# A nanobody against the helical face of a Fido domain

A tryptophan lay beside an isoleucine on a largely helical face of the target, a Fido domain-containing protein from Roseobacteraceae. This face was the site for a nanobody binder. All structures and binding effects described here were predicted by computation, and none was measured.

Target sequence: MADHFRVTFADVITAHDHALRNGGGVPGINSKDLIHSALGRPYQEYDGQVFYPTVIDKAGCLLHGFLNNHGFKDANKRTAWIVCNAFLYTEIHVLILPEDYPWYDKLAQMVDEHWDVQRVIAWVEHYAKSYDSYEAMVDDV

Starting nanobody: EVQLVESGGGLVQAGESLRLSCAASGSGSFALVMGWYRQPPGKQREGVAAIIISGIPVYAESVKGRFAISKANAKNTVYLQMNSLRPEDTAVYYCKVKDFEGAYWGQGTQVTVSS

Computed backbone of the complex, before any changes:
Amino acid sequence: MADHFRVTFADVITAHDHALRNGGGVPGINSKDLIHSALGRPYQEYDGQVFYPTVIDKAGCLLHGFLNNHGFKDANKRTAWIVCNAFLYTEIHVLILPEDYPWYDKLAQMVDEHWDVQRVIAWVEHYAKSYDSYEAMVDDV
Amino acid sequence: EVQLVESGGGLVQAGESLRLSCAASGSGSFALVMGWYRQPPGKQREGVAAIIISGIPVYAESVKGRFAISKANAKNTVYLQMNSLRPEDTAVYYCKVKDFEGAYWGQGTQVTVSS
Repeated sequence: MADHFRVTFADVITAHDHALRNGGGVPGINSKDLIHSALGRPYQEYDGQVFYPTVIDKAGCLLHGFLNNHGFKDANKRTAWIVCNAFLYTEIHVLILPEDYPWYDKLAQMVDEHWDVQRVIAWVEHYAKSYDSYEAMVDDV
Repeated sequence: EVQLVESGGGLVQAGESLRLSCAASGSGSFALVMGWYRQPPGKQREGVAAIIISGIPVYAESVKGRFAISKANAKNTVYLQMNSLRPEDTAVYYCKVKDFEGAYWGQGTQVTVSS
């Protein structure tokens, strides 16, 4: 029984550090509990039923959670983007976006328009491509 | 915007080793994938090895057990240790870095393995 790859707290801290280096902002964690909550949410169960069973469901859940929970002082959108993409990559998936796609503005739209988790998942599903192996994924992208 | 500096290629005899390195620099570099591709003489470019953001290494079947990829995060540098080299490993080796905005390639370094 294979579990999906699980992004760790240390991975998120690394992603956030990169987000600050690439786009600036004030370093700092507002709440470790909110970061842990966003990391745990994709694996929630009730009555033996997982709420987010697929890679796509989990990726969208991660993206939605980090976009909205403000676990960091700054760079929450950039961190959410990196975490979502990192999770997808380790699960042998890639977001295939049009050239010059305005991903930051799209994330801002998701926040400003209050997209729920299902709508974020649908967006990820539209653009995600799965691969049969890491070799195929790396060769193609 | 992102610059890649490759080094470590050369001419060696079969059975010997080489270590390639690739340093990524420039504003905004963040690697989802860092890796190595090669183009053998008269053939299409093919993947060799890569490290995905969480540190997971990926290898082409032909190099598993002989090549080892590693990453120094503090230096944004990826290394390819190539052991037990064979004449069929002869190629131009290219570093590739992919971030969330695009993919970047090095200029290539020649590796030649004589029999």

Residues were numbered sequentially along each chain, without an antibody numbering scheme. A script chose the mutations, and each mutant was compared with the template, the best design up to that point.

## CDR1 and CDR3 around the target's Ile82

The first mutant was L32F+F100Y. The binder's Leu32 had rested on the target's Asn85, and its Phe100 on Trp81, Ile82 and Trp103. As I read the prediction, the pair was a gain for binding, and it became the template. In a shifted pose, Phe32 spread across the target's Ile82, Asn85, Ala86 and Tyr89, while Tyr100 added His18 to the earlier contacts. Broader coverage probably helped, although neither mutation could be credited alone.

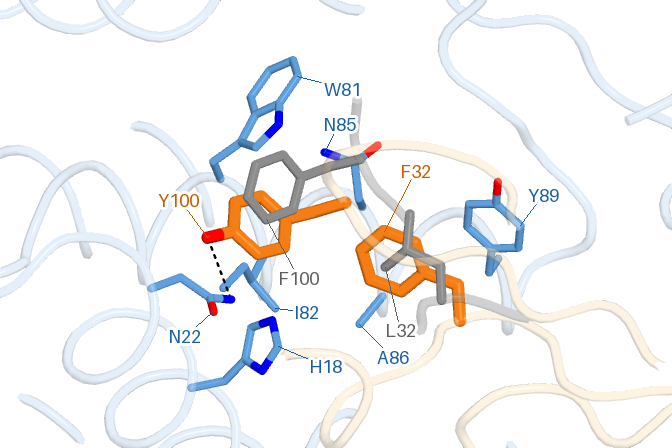
L32F+F100Y near the target's His18, Trp81, Ile82, Asn85 and Tyr89, with old side chains gray, new ones orange and target residues blue. Throughout, dashed lines are the polar contacts of just the one model drawn; the description keeps to bonds found in a majority of the models.

F30I+K96F replaced the binder's Phe30, which lay against the target's Thr14, Ala15, His18 and Ile82, and Lys96, which hydrogen-bonded to the backbone of Val141. The calculation suggested much poorer binding, and the template stayed. The pose moved, leaving Ile30 on the target's Arg21 and Phe96 only grazing Tyr89 and Tyr134. Losing either the ring's packing or the lysine's hydrogen bond could have been responsible.

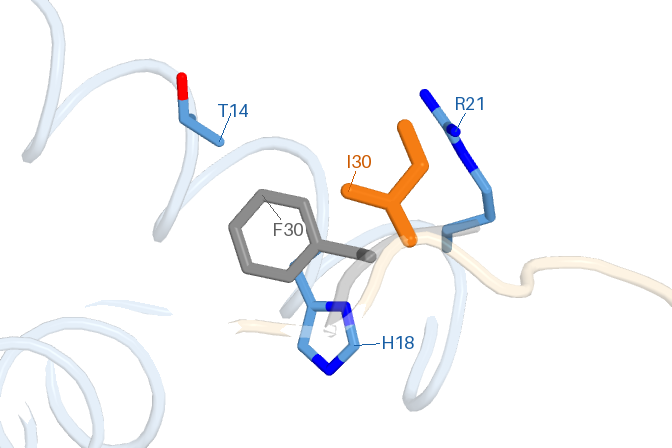
F30I with the target's Thr14, His18 and Arg21, the old binder overlaid on the new pose.

## CDR2 near the target's Tyr134, and the CDR1 loop

S54N altered a binder serine that only brushed the target's His4 and Thr90. Relative to the template, it was predicted to benefit binding, and it was carried forward. Asn54 packed against the target's Thr90 and hydrogen-bonded to Tyr134. The amide apparently reached a partner that serine had missed, outweighing the loss of CDR1 hydrogen bonds to the target's His18.

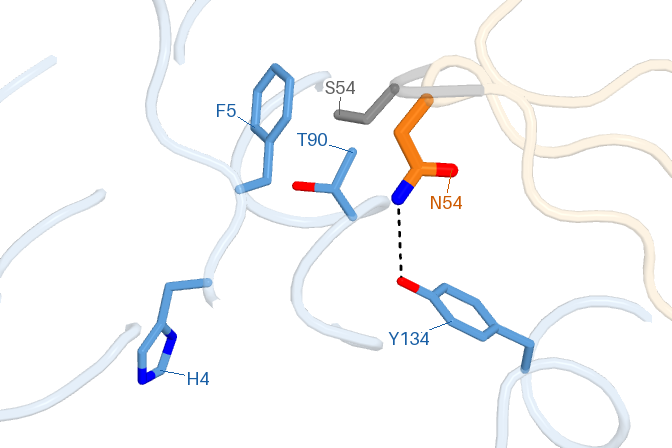
S54N with the target's His4, Phe5, Thr90 and Tyr134.

In G28S+I52W, the binder's Gly28 had scarcely met the target's Asn22, while Ile52 had leaned on Tyr134. I read the prediction as a large loss for binding, and the mutant was dropped. Ser28 only skimmed the target's His18. Trp52 covered Tyr89, Tyr134, Met137 and Val138, but the binder's Val33 and Ala50 lost that valine. The indole may have displaced its neighbours, though the serine's share was unresolved.

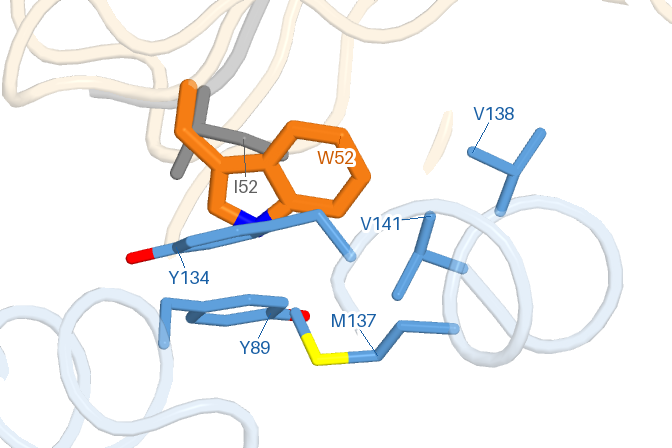
I52W with the target's Tyr89, Tyr134, Met137, Val138 and Val141.

F30N+F32L exchanged both CDR1 phenylalanines, which together covered the target from Thr14 and His18 across Ile82 to Tyr89. Modelling suggested far weaker binding, so the template was retained. No reliable pose emerged. Substituting a small amide and a leucine for the rings plausibly removed too much nonpolar surface.

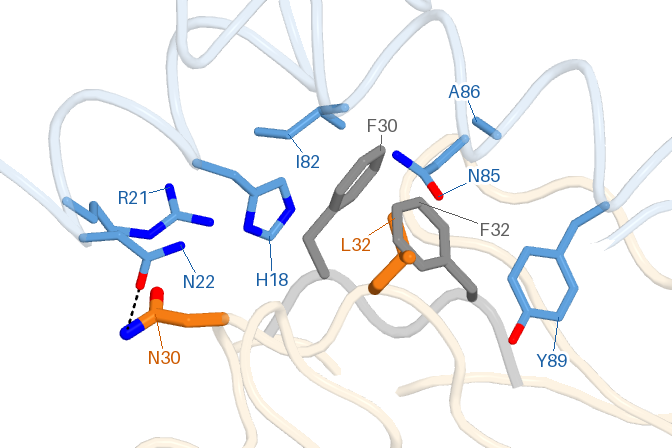
F30N+F32L with the target's His18, Ile82, Asn85, Ala86 and Tyr89.

G28E+N54Q changed the binder's Gly28, at the fringe of the target's Asn22, and Asn54, the partner of Thr90 and Tyr134. The pair was computed to be detrimental to binding and was not kept. Glu28 remained peripheral, and in a shifted pose Gln54 only grazed the target's Ala10, Asp11 and Thr14. Glutamine's extra methylene may have put its amide out of register with Tyr134, but the glutamate could also have contributed.

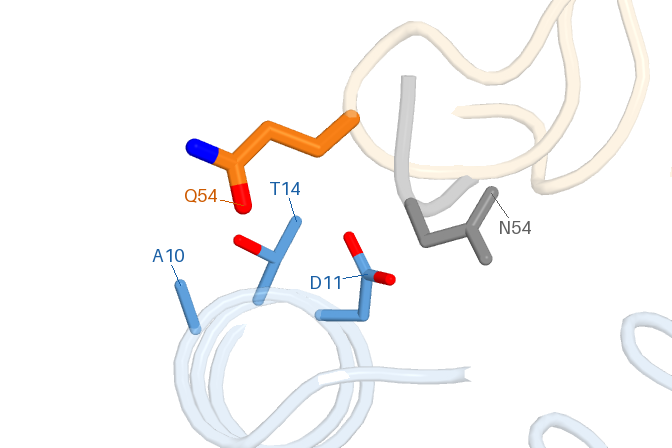
N54Q with the target's Ala10, Asp11 and Thr14, the old binder overlaid on the new pose.

## The Trp81 helix and its flanks

Y100R replaced the binder tyrosine that sat against the target's Asn22, Trp81, Ile82 and Trp103 and hydrogen-bonded to Trp81 through its backbone. To my eye, the prediction was a severe loss for binding, and Tyr100 stayed. The complex could not be modelled with confidence. A flexible, charged side chain presumably suited this largely nonpolar patch less well than an aromatic ring.

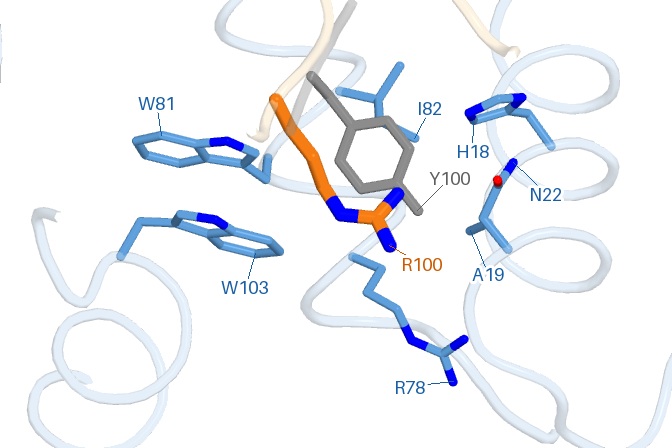
Y100R with the target's His18, Asn22, Trp81, Ile82 and Trp103.

S29V+I56V involved the binder's Ser29, in marginal contact with the target's His18, and Ile56, which rested on Tyr134. The calculation suggested much better binding, and this mutant became the template. Each valine kept its predecessor's contact, while a few interactions elsewhere disappeared, including the hydrogen bond from framework Tyr37 to the target's Val138 backbone. The contacts did not explain the improvement or assign it to either mutation.

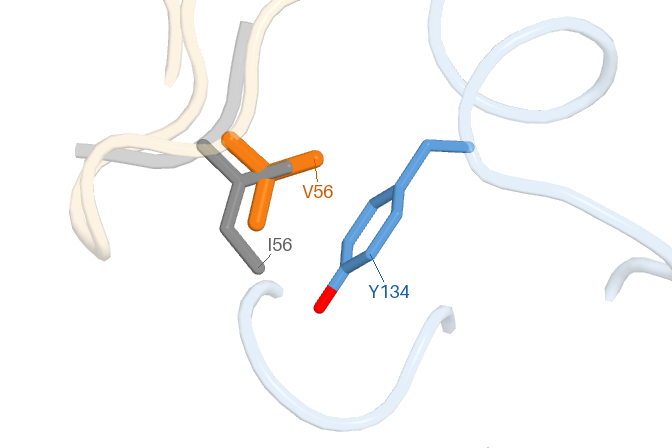
I56V beside the target's Tyr134.

F32Y added a hydroxyl to the binder ring spanning the target's Ile82, Asn85, Ala86 and Tyr89. It was expected to bind less well than the template and was set aside. Tyr32 hydrogen-bonded to the backbone of Ile82 but no longer packed against that residue. The new bond probably failed to repay the lost packing and the cost of desolvating the hydroxyl.

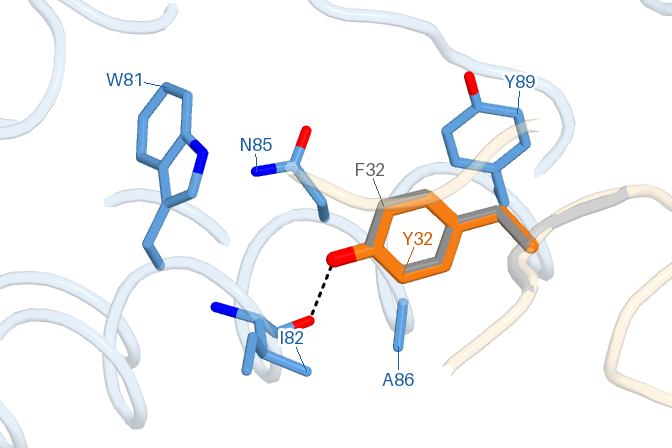
F32Y with the target's Trp81, Ile82, Asn85, Ala86 and Tyr89.

## CDR2 along the Tyr134 helix, with CDR3

V58I lengthened a binder valine lying on the target's Tyr134 and Glu135. I took the prediction as a large loss for binding, and the valine was kept. Ile58 contacted Tyr134, Met137 and Val138, while the binder's Ala50 lost Val138 and its CDR1 hydrogen bonds rearranged. Even one additional carbon seemed enough to disturb the fit.

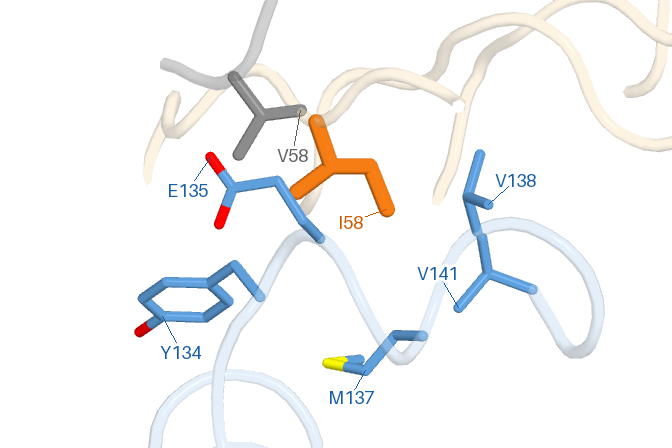
V58I with the target's Tyr134, Glu135, Met137 and Val138.

I52L moved the branch point of a binder side chain packed against the target's Tyr134 and Met137. Modelling suggested far poorer binding, leaving the template unchanged. Leu52 touched the same residues, so its own contacts offered no explanation. Elsewhere, the binder's Ser27 lost its hydrogen bond to the target's Asn22, and Tyr100 lost His18. Isoleucine's β-branched shape may have helped seat the nanobody.

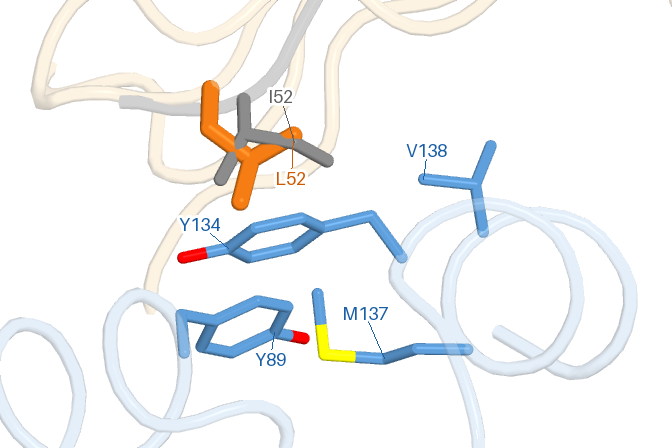
I52L with the target's Tyr89, Tyr134, Met137 and Val138.

N54H+Y100F altered the binder's Asn54, which engaged the target's Thr90 and Tyr134, and Tyr100, which lay on His18, Trp81, Ile82 and Trp103. The pair was predicted to be strongly detrimental to binding and was discarded. Phe100 preserved the tyrosine's contacts, whereas His54 turned to the target's Phe5 and Asp11, hydrogen-bonding to the latter. Losing the link to Tyr134 was a plausible cause, although the missing hydroxyl at position 100 could not be excluded.

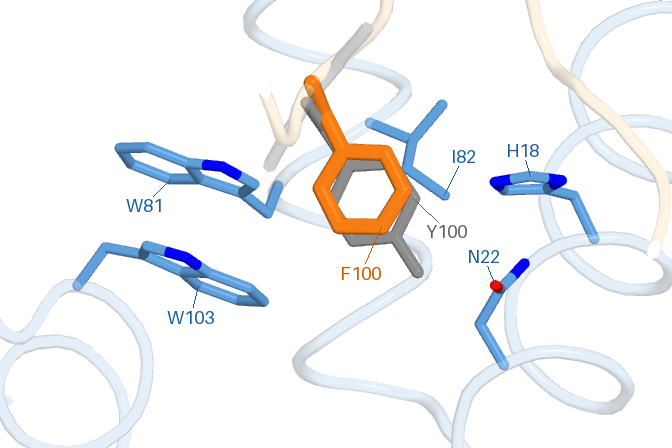
Y100F with the target's His18, Asn22, Trp81, Ile82 and Trp103.

V58K+K96S replaced the binder's Val58, on the target's Tyr134 and Glu135, and Lys96, bonded to the Val141 backbone. In my reading, the computed result was a heavy loss for binding, and the template stood. Lys58 packed on the target's Thr90 and Tyr134 and bonded to the Thr90 backbone, while Ser96 found no stable partner. The shifted pose also brought the binder's Glu46 near the target's Glu135, so charge repulsion may have compounded the lost hydrogen bond.

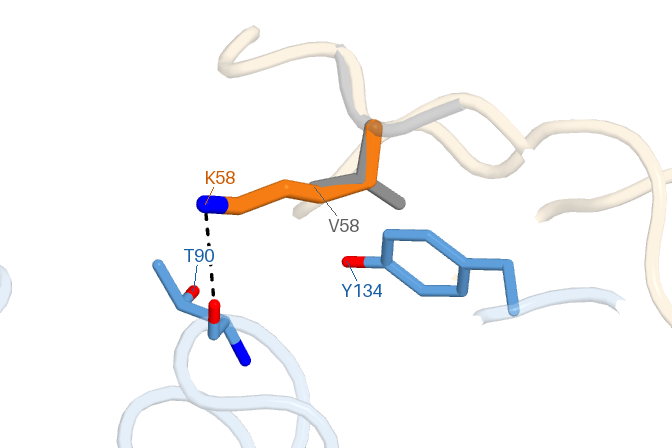
V58K with the target's Thr90 and Tyr134, the old binder overlaid on the new pose.

## CDR1 between the target's Asn22 and Tyr89

In S27T+G28F, the binder's Ser27 had hydrogen-bonded to the target's Asn22 and Arg21 backbone, and Gly28 had brushed His18 and Asn22. The calculation suggested poorer binding, and neither mutation was adopted. Phe28 packed against His18 and bonded to it through its own backbone, but Thr27 barely reached the serine's partners. The new contact apparently did not compensate, and replacing glycine may also have constrained the loop.

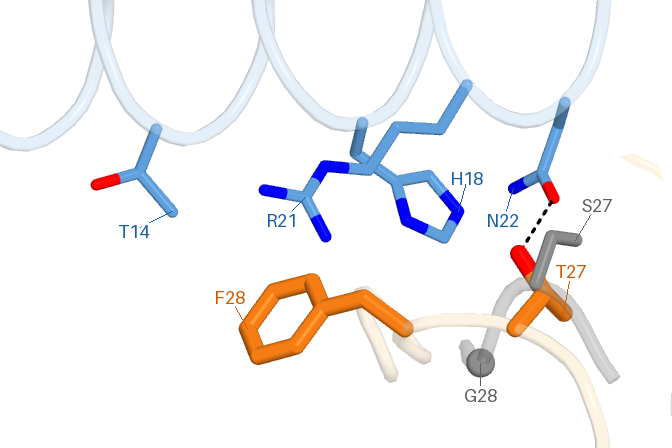
S27T+G28F with the target's Thr14, His18, Arg21 and Asn22.

F32V shortened the binder side chain covering the target's Ile82, Asn85, Ala86 and Tyr89. Relative to the template, it was predicted to be highly detrimental to binding and was rejected. Val32 reached only Tyr89, much as the original leucine had reached only Asn85. These aliphatic side chains seemed too small to span the patch.

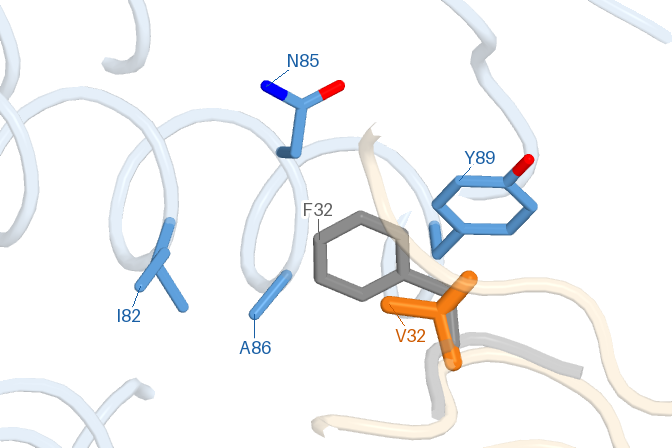
F32V with the target's Ile82, Asn85, Ala86 and Tyr89.

## What the predictions favored at this interface

The best design overall carried S29V+L32F+S54N+I56V+F100Y. It was predicted to bind far better than the starting nanobody, with a confidently modelled interface.

Final nanobody: EVQLVESGGGLVQAGESLRLSCAASGSGVFAFVMGWYRQPPGKQREGVAAIIINGVPVYAESVKGRFAISKANAKNTVYLQMNSLRPEDTAVYYCKVKDYEGAYWGQGTQVTVSS

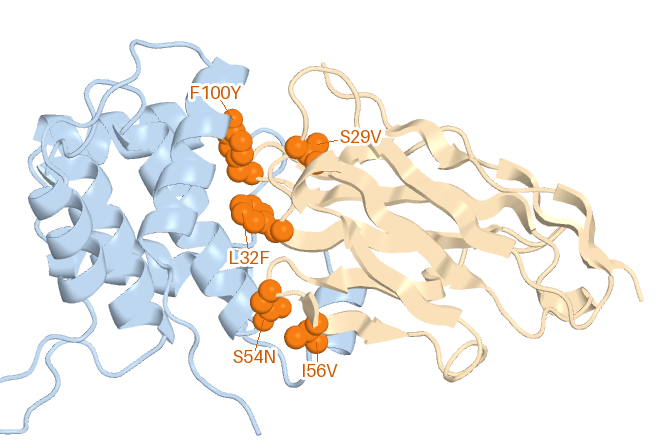
The whole final complex, with the target pale blue, the binder pale orange and side chains that differ from the start as orange spheres.

The predictions favored aromatic binder residues around the target's Ile82: Phe30 toward His18, Phe32 along the helix to Tyr89, and Tyr100 against Trp81 and Trp103. Position 32 preferred phenylalanine to tyrosine or valine, and position 100 did not tolerate arginine. The case for Phe30, and for tyrosine over phenylalanine at 100, rested only on paired mutations.

Along the target's Tyr134 helix, the models preferred compact, β-branched binder residues, namely Ile52 and Val58, with Asn54 supplying a hydrogen bond. Val29 and Val56 were favored together, for reasons the contacts left open. Ser27, Gly28 and Lys96 appeared worth retaining, though none was tested alone. The changes to avoid, on these predictions, were removing the rings, enlarging or reshaping the side chains at 52 and 58, and assuming that an added contact meant a better fit.